User: The target is a Replication factor A C-terminal domain-containing protein from Peronosporaceae.

Target sequence: MTEFVPSGVIEKAFLNDMIYVACPRCFTSVNGQLACNAGTDLRVQCASCQTFMTPKQVLYKYRLKLQLLYESTVADAMLFDEVAEALLGVSAMTMKNDLLLKYPDLHLVLKELLVGLHVSFSFQRPLPKRNSKHAHLTRDLKITKIEPLVPQLLPEPAATLAIKLLRQQQEGKHLFLTHDRIC

Starting minibinder: MDMKEAIEELDEIFEYLGREELVVYKSIKQYYRALEQYKLTKEQEKELIKHEKPLIREFLELLKDVFKKYGKNFKVSYKEIEEAFNEVINE

Predicted structure:
């Protein structure tokens, strides 16, 4: 069941761990297997479906966690794949293998653009587990759609805008923190 | 003082703002940036201010505690900040 929230605020964005590497067949994370083979061209095996893959065959996928403030509560929320890509404006592969390497301050600018952003969003609650063994664990809301309350609050996808701001900073025009806060 | 000047003064006391104040403050700064840099329709302005007014009121209430604790260290008064935002919330 999809629920809609007409007005909320992004309270926190977890940008340091927003990308994972996935099996091309079953989409399960293979981060652990790749870490064991770092810097080599050796194949890794998906623990879920047993498929073998090279490092060139893996998928990069988003798992962007936010904390959303709405109706006087704070909820943990997760954006996957196309939902996160729409908010950021770039694929997970481009973000990881190009932009984060090229712009080391990109995560700081993204945080400044997203934290405090007034949004509307839709979400699905995770299904309850049959066994209550782990019932005390908080589970993230799955965001199905998220957008600024009005377009002018974020007139371009967040990574697109962040790169423009970083390029302006490199040209010596304005300090990012001061300019973004004031203007 | 106007809202631009108030934001400049608030940026100078940034480190005294806790998590709740900072989130609401960043939302207010994005609101101000949108108004300054872009043309909004009357309906977009109306929708935006409808949701920002409660946040501005909440921010001012949280800011009272900050000024009560640390206001002797600041060159701006709470009253000056409050007046800058009252024009926006009182229309």
């Amino acid at each position: 069941m999809t629920e809609f929230v007409p007005s909320g605020v992004i309270e926190k964005a977890f940008l340091n761990d927003m990308i994972y590497v996935a099996c091309p067949r079953c989409f399960t994370s293979v981060n652990g297997q790749l870490a064991c083979n770092a810097g080599t061209d050796l194949r890794v095996q998906c623990a879920s479906c047993q498929t073998f893959m090279t490092p060139k065959q893996v998928l990069y996928k988003y798992r962007l966690k936010l904390q959303l403030l709405y109706e006087s509560t704070v909820a943990d929320a997760m954006l996957f794949d196309e939902v996160a890509e729409a908010l950021l404006g770039v694929s997970a592969m481009t973000m990881k293998n190009d932009l984060l390497l090229k712009y080391p301050d990109l995560h700081l600018v993204l945080k400044e653009l997203l934290v405090g952003l007034h949004v509307s969003f839709s979400f699905q609650r995770p299904l309850p587990k049959r066994n209550s063994k782990h019932a005390h664990l908080t589970r993230d809301l799955k965001i199905t759609k998220i957008e600024p309350l009005v377009p002018q609050l974020l007139p371009e996808p967040a990574a697109t805008l962040a790169i423009k701001l970083l390029r302006q900073q490199q040209e010596g025009k304005h300090l990012f923190l001061t300019h973004d806060r004031i203007c | 003082m106007d809202m631009k000047e108030a934001i400049e003064e608030l940026d100078e006391i940034f480190e005294y703002l806790g998590r709740e104040e900072l989130v609401v403050y960043k939302s207010i700064k994005q609101y101000y940036r949108a108004l300054e840099q872009y043309k909004l329709t009357k309906e977009q302005e109306k929708e935006l201010i409808k949701h920002e007014k409660p946040l501005i009121r909440e921010f001012l209430e949280l800011l009272k505690d900050v000024f009560k604790k640390y206001g002797k260290n600041f060159k701006v008064s709470y009253k000056e900040i409050e007046e800058a935002f009252n024009e926006v919330i009182n229309e």

All structures and binding outcomes here come from a model, and none is a measurement.

Round 1 is S27T, in the binder's second helix. S27 rests against target G116 and hydrogen-bonds to its backbone. What happens?

Expert: It brings a predicted gain, and S27T becomes the current lead. T27 loses that hydrogen bond but packs on target V9 as well as G116, so the added methyl probably fills some space. The pose also shifts: binder V23 and Y32 reach target L69 and F176, while the losses include binder K26's salt bridge to target E112.

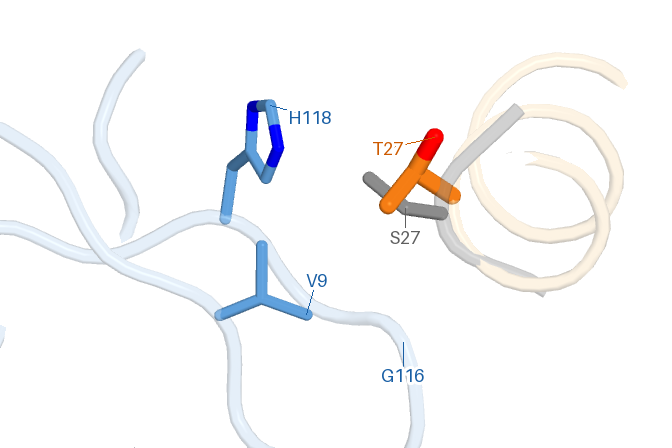
S27T near target V9, G116 and H118, with the old side chain gray, the new one orange and target residues blue. These views use one predicted model apiece and draw its polar contacts as dashes; the text goes by what most predictions agree on, which may be fewer bonds.

User: Round 2 is K26F, next door. K26 now packs on target V115.

Expert: The predicted loss is large, and the binder has no reliable pose. A rigid ring may not fit where lysine's flexible chain lies, and the positive charge may matter even without the salt bridge.

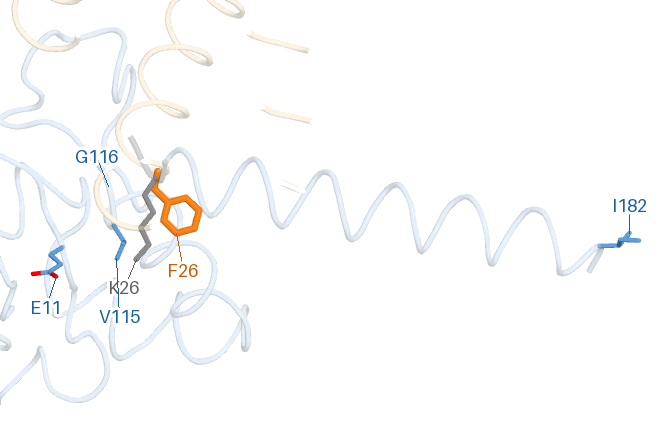
K26F with target E11, V115, G116 and I182.

User: Round 3 combines T27D/L40F. T27 touches target V9 and G116, and L40, in a loop, lies against target Q152.

Expert: Together they give a large predicted loss, with no dependable placement. Aspartate could bury a charge against a nonpolar spot, or phenylalanine could crowd the loop; the pair cannot tell us which.

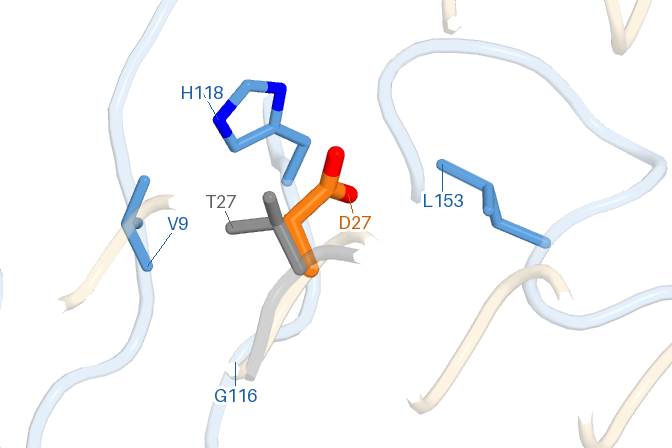
T27D overlaid on the earlier pose, with target V9, G116, H118 and L153.

User: Round 4 combines D11N/L40N. Binder D11, in the first helix, has no lasting target contact, and L40 packs on target Q152.

Expert: A large predicted gain makes this the current lead, carrying S27T with both new mutations. N40 hydrogen-bonds to target Q152, while N11 still makes no lasting contact. Binder Y31 gains a hydrogen bond to target H118 as binder H51 loses one, and T27 recovers the bond to target G116 but leaves V9. Pairing two amides plausibly suits Q152 better than leucine does, though removing D11's charge may also contribute.

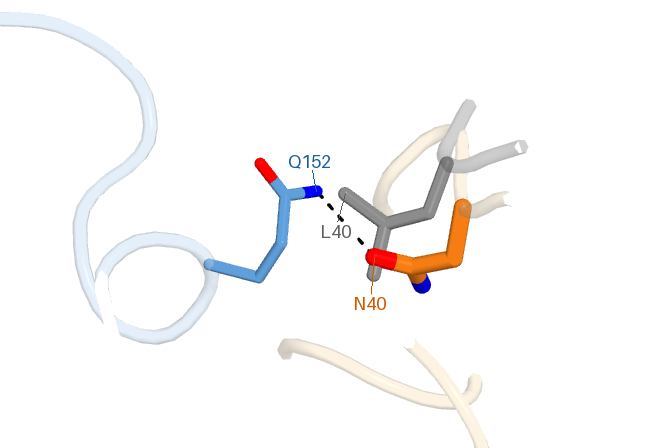
L40N beside target Q152.

User: Round 5 is R33V, in the second helix. R33 hydrogen-bonds to the backbone of target E112 and lies across L113 and F176.

Expert: The model predicts a large loss and cannot place the binder with confidence. Arginine offers both a long packing surface and a hydrogen-bonding tip, and valine is probably too short to replace the first and lacks the second.

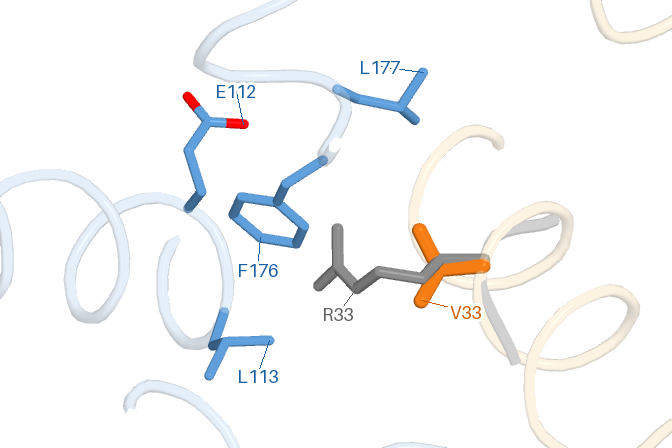
R33V overlaid on the earlier pose, with target E112, L113, F176 and L177.

User: Round 6 is A34T/Q44S. A34 touches target L153, and Q44, in the third helix, touches target Q152.

Expert: This is a large predicted loss, leaving the pose uncertain. Threonine may crowd alanine's space, serine may fall short of target Q152, or both.

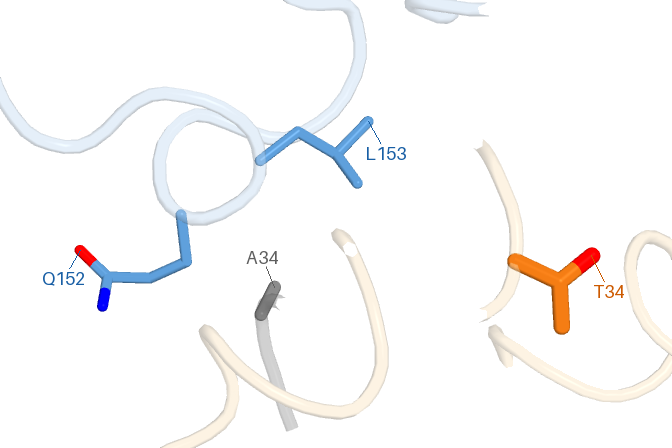
A34T overlaid on the earlier pose, with target Q152 and L153.

User: Round 7 is Y31F/Y38F. Y31 hydrogen-bonds to target H118 and packs on it and L153. Y38, in the loop, packs on target P155 and L161.

Expert: Removing the two hydroxyls causes a large predicted loss, and no clear pose emerges. F31 cannot make the tyrosine's side-chain bond to target H118, which is one likely reason, but Y38F could share the responsibility.

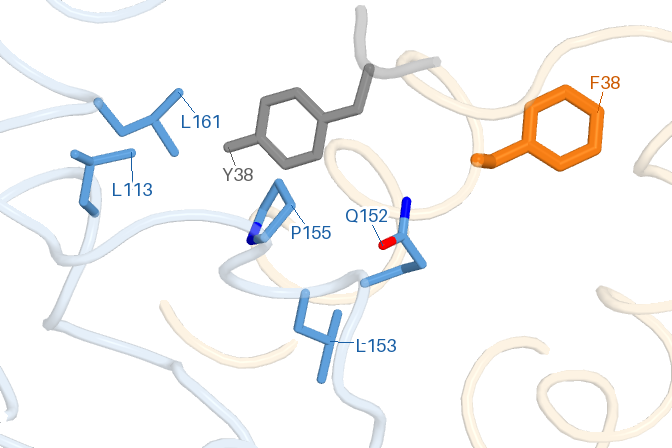
Y38F overlaid on the earlier pose, with target L113, Q152, L153, P155 and L161.

User: Round 8 is Q44L alone. Q44 rests against target Q152.

Expert: The result is a large predicted loss, without a trustworthy pose. Although Q44's contact is only packing, its amide may suit the polar surroundings of target Q152 and binder N40 better than a branched hydrocarbon.

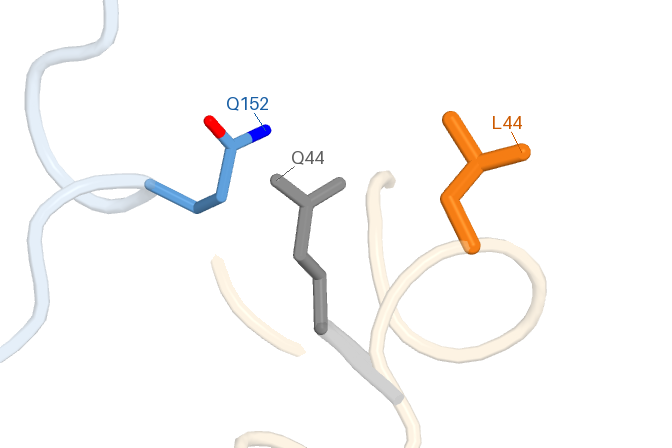
Q44L overlaid on the earlier pose, with target Q152.

User: Round 9 is Y31T, at the tyrosine that bonds to target H118 and packs on H118 and L153.

Expert: Predicted binding suffers a large loss, and the binder's position becomes unclear. Threonine keeps a hydroxyl but holds it near the backbone, so it likely supplies neither tyrosine's reach nor its flat packing face.

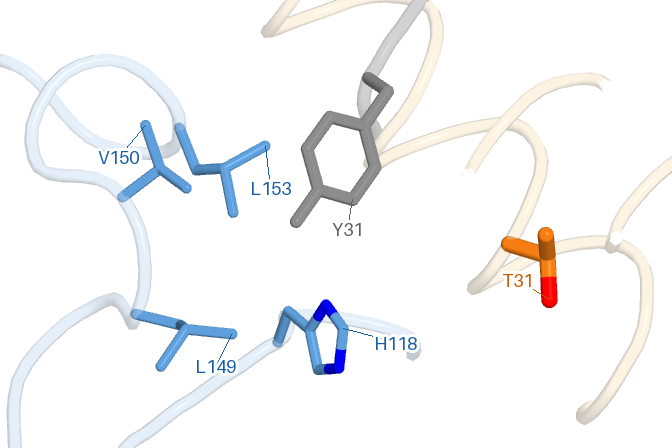
Y31T overlaid on the earlier pose, with target H118, L149, V150 and L153.

User: Round 10 is E20R/Y38L. Loop residue E20 only grazes target K12, while Y38 lies on target P155 and L161.

Expert: The pair produces a large predicted loss, with no settled pose. Arginine could be repelled by target K12, and leucine may cover the proline less well than a ring. Neither effect is isolated here.

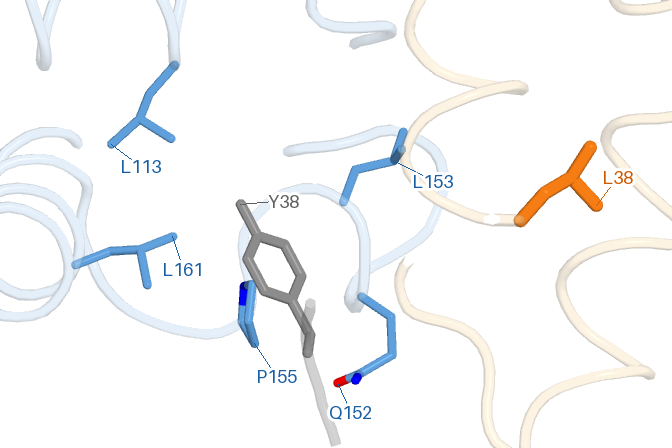
Y38L overlaid on the earlier pose, with target L113, Q152, L153, P155 and L161.

User: Round 11 is E47L, in the third helix. E47 packs on target V150.

Expert: It gives a large predicted loss. The binder moves to a different pose, where L47 has no lasting target contact and binder H51 leaves target L149. Leucine seems a natural neighbor for valine, and the contacts do not explain why the pose changes.

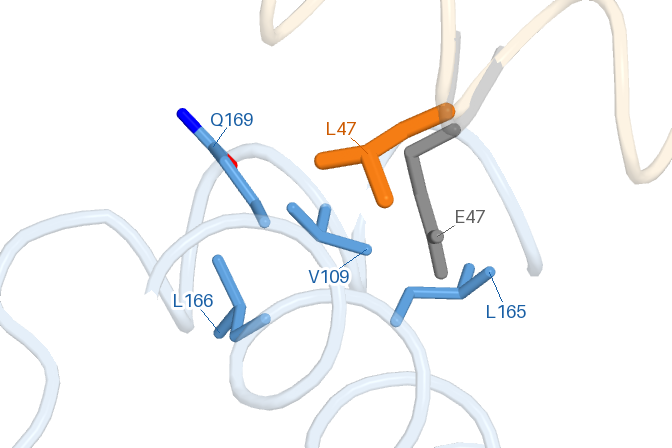
E47L with the old binder overlaid on the new pose, showing target V109, L165, L166 and Q169.

User: Round 12 is Y32K/A34V. Y32 just brushes target L177, and A34 sits against target L153.

Expert: A large predicted loss follows, and the model settles on no pose. Valine's branch may be too bulky here and is less suited to a helix than alanine, though replacing Y32's ring with a charged chain could matter too.

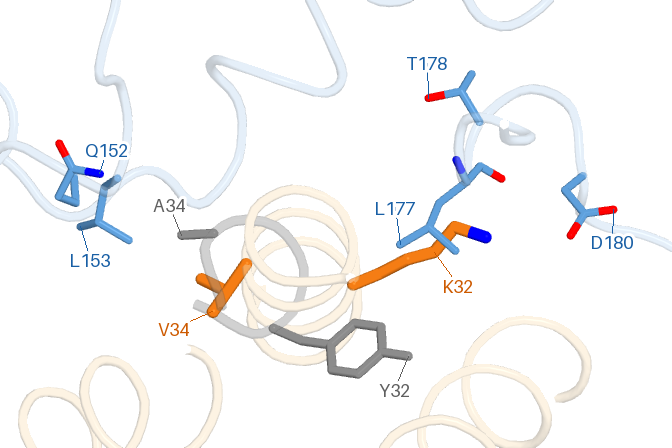
Y32K/A34V overlaid on the earlier pose, with target Q152, L153, L177, T178 and D180.

User: Round 13 is A34E alone, at the alanine touching target L153.

Expert: By itself it causes a large predicted loss, with no reliable placement. Glutamate would bring bulk and charge against a leucine. All three replacements tried here are bigger than alanine, which suggests a tight space, although only this one stands alone.

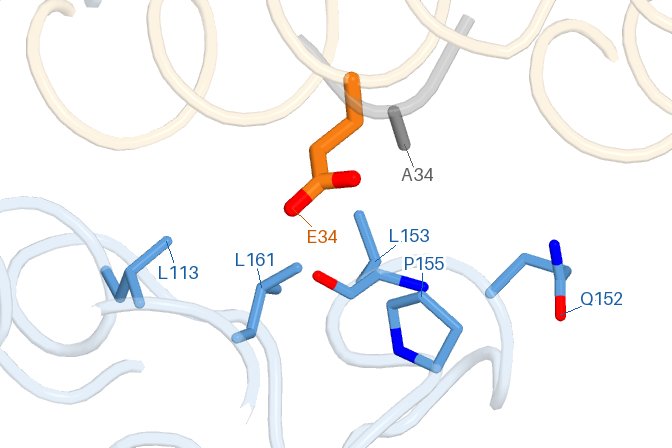
A34E overlaid on the earlier pose, with target L113, Q152, L153, P155 and L161.

User: Round 14 is Y38M, at the loop tyrosine lying on target P155 and L161.

Expert: The prediction is a large loss, and the pose is unresolved. Flexible methionine probably cannot match a ring's packing on proline. The phenylalanine variant also lost, in a pair, so the hydroxyl may count as well.

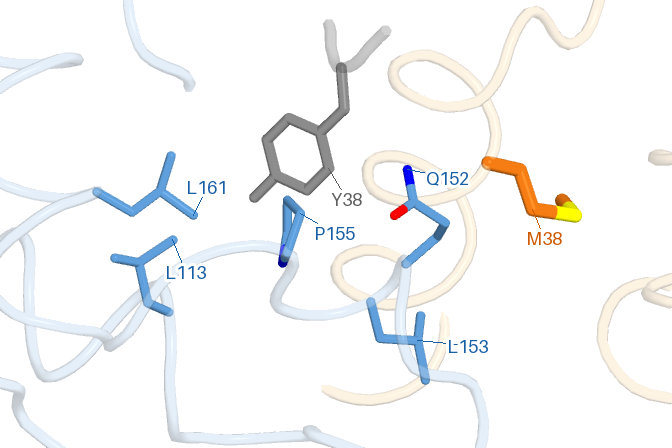
Y38M overlaid on the earlier pose, with target L113, Q152, L153, P155 and L161.

User: Round 15 is E12D/L48F. Binder E12, in the first helix, has no lasting target contact. L48, in the third, nestles among target V150, Q152 and L153.

Expert: These yield a large predicted loss, with no convincing pose. Phenylalanine may overfill leucine's niche, but aspartate could also weaken the first helix.

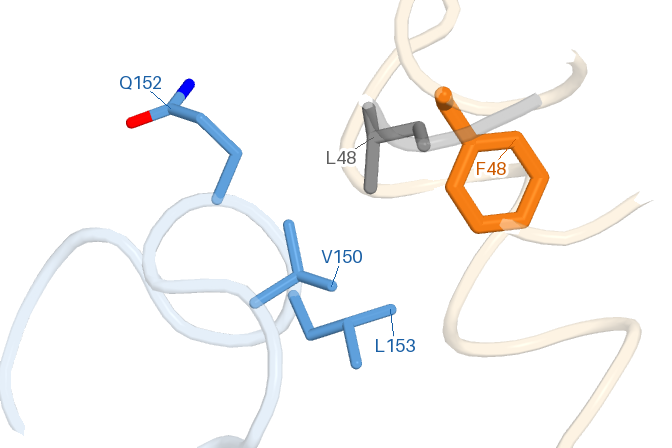
L48F overlaid on the earlier pose, with target V150, Q152 and L153.

User: Which design is best overall, and what does this target want?

Expert: The best is the round 4 design, D11N/S27T/L40N, a large predicted gain over the start with a confidently modelled interface.

Final sequence: MDMKEAIEELNEIFEYLGREELVVYKTIKQYYRALEQYKNTKEQEKELIKHEKPLIREFLELLKDVFKKYGKNFKVSYKEIEEAFNEVINE

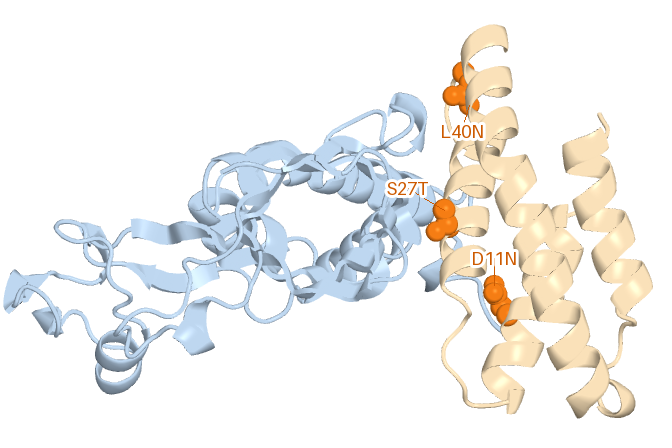
The final complex, with the target pale blue, the binder pale orange and the side chains that differ from the start as orange spheres.

The predictions favor a second helix laid along target E112 to H118. There the binder uses K26 against V115, a small threonine at 27 beside G116, tyrosine at 31 reaching H118, and arginine at 33 spanning E112, L113 and F176. Binder Q30, never mutated, hydrogen-bonds to the backbone of target E112, L113 and V115.

Along target L149 to L161, they favor a small alanine at binder position 34 against L153, tyrosine at 38 over P155 and L161, and amides at 40 and 44 beside Q152. Binder E47 and L48 pack on target V150. The evidence for N40 and L48 comes only from paired mutations.

The predictions argue against shortening binder positions 31 or 33, removing the ring at 38, or putting bulk and charge at 34. They also disfavor simply making contacts more hydrophobic, since K26F, Q44L and E47L each bring a large predicted loss.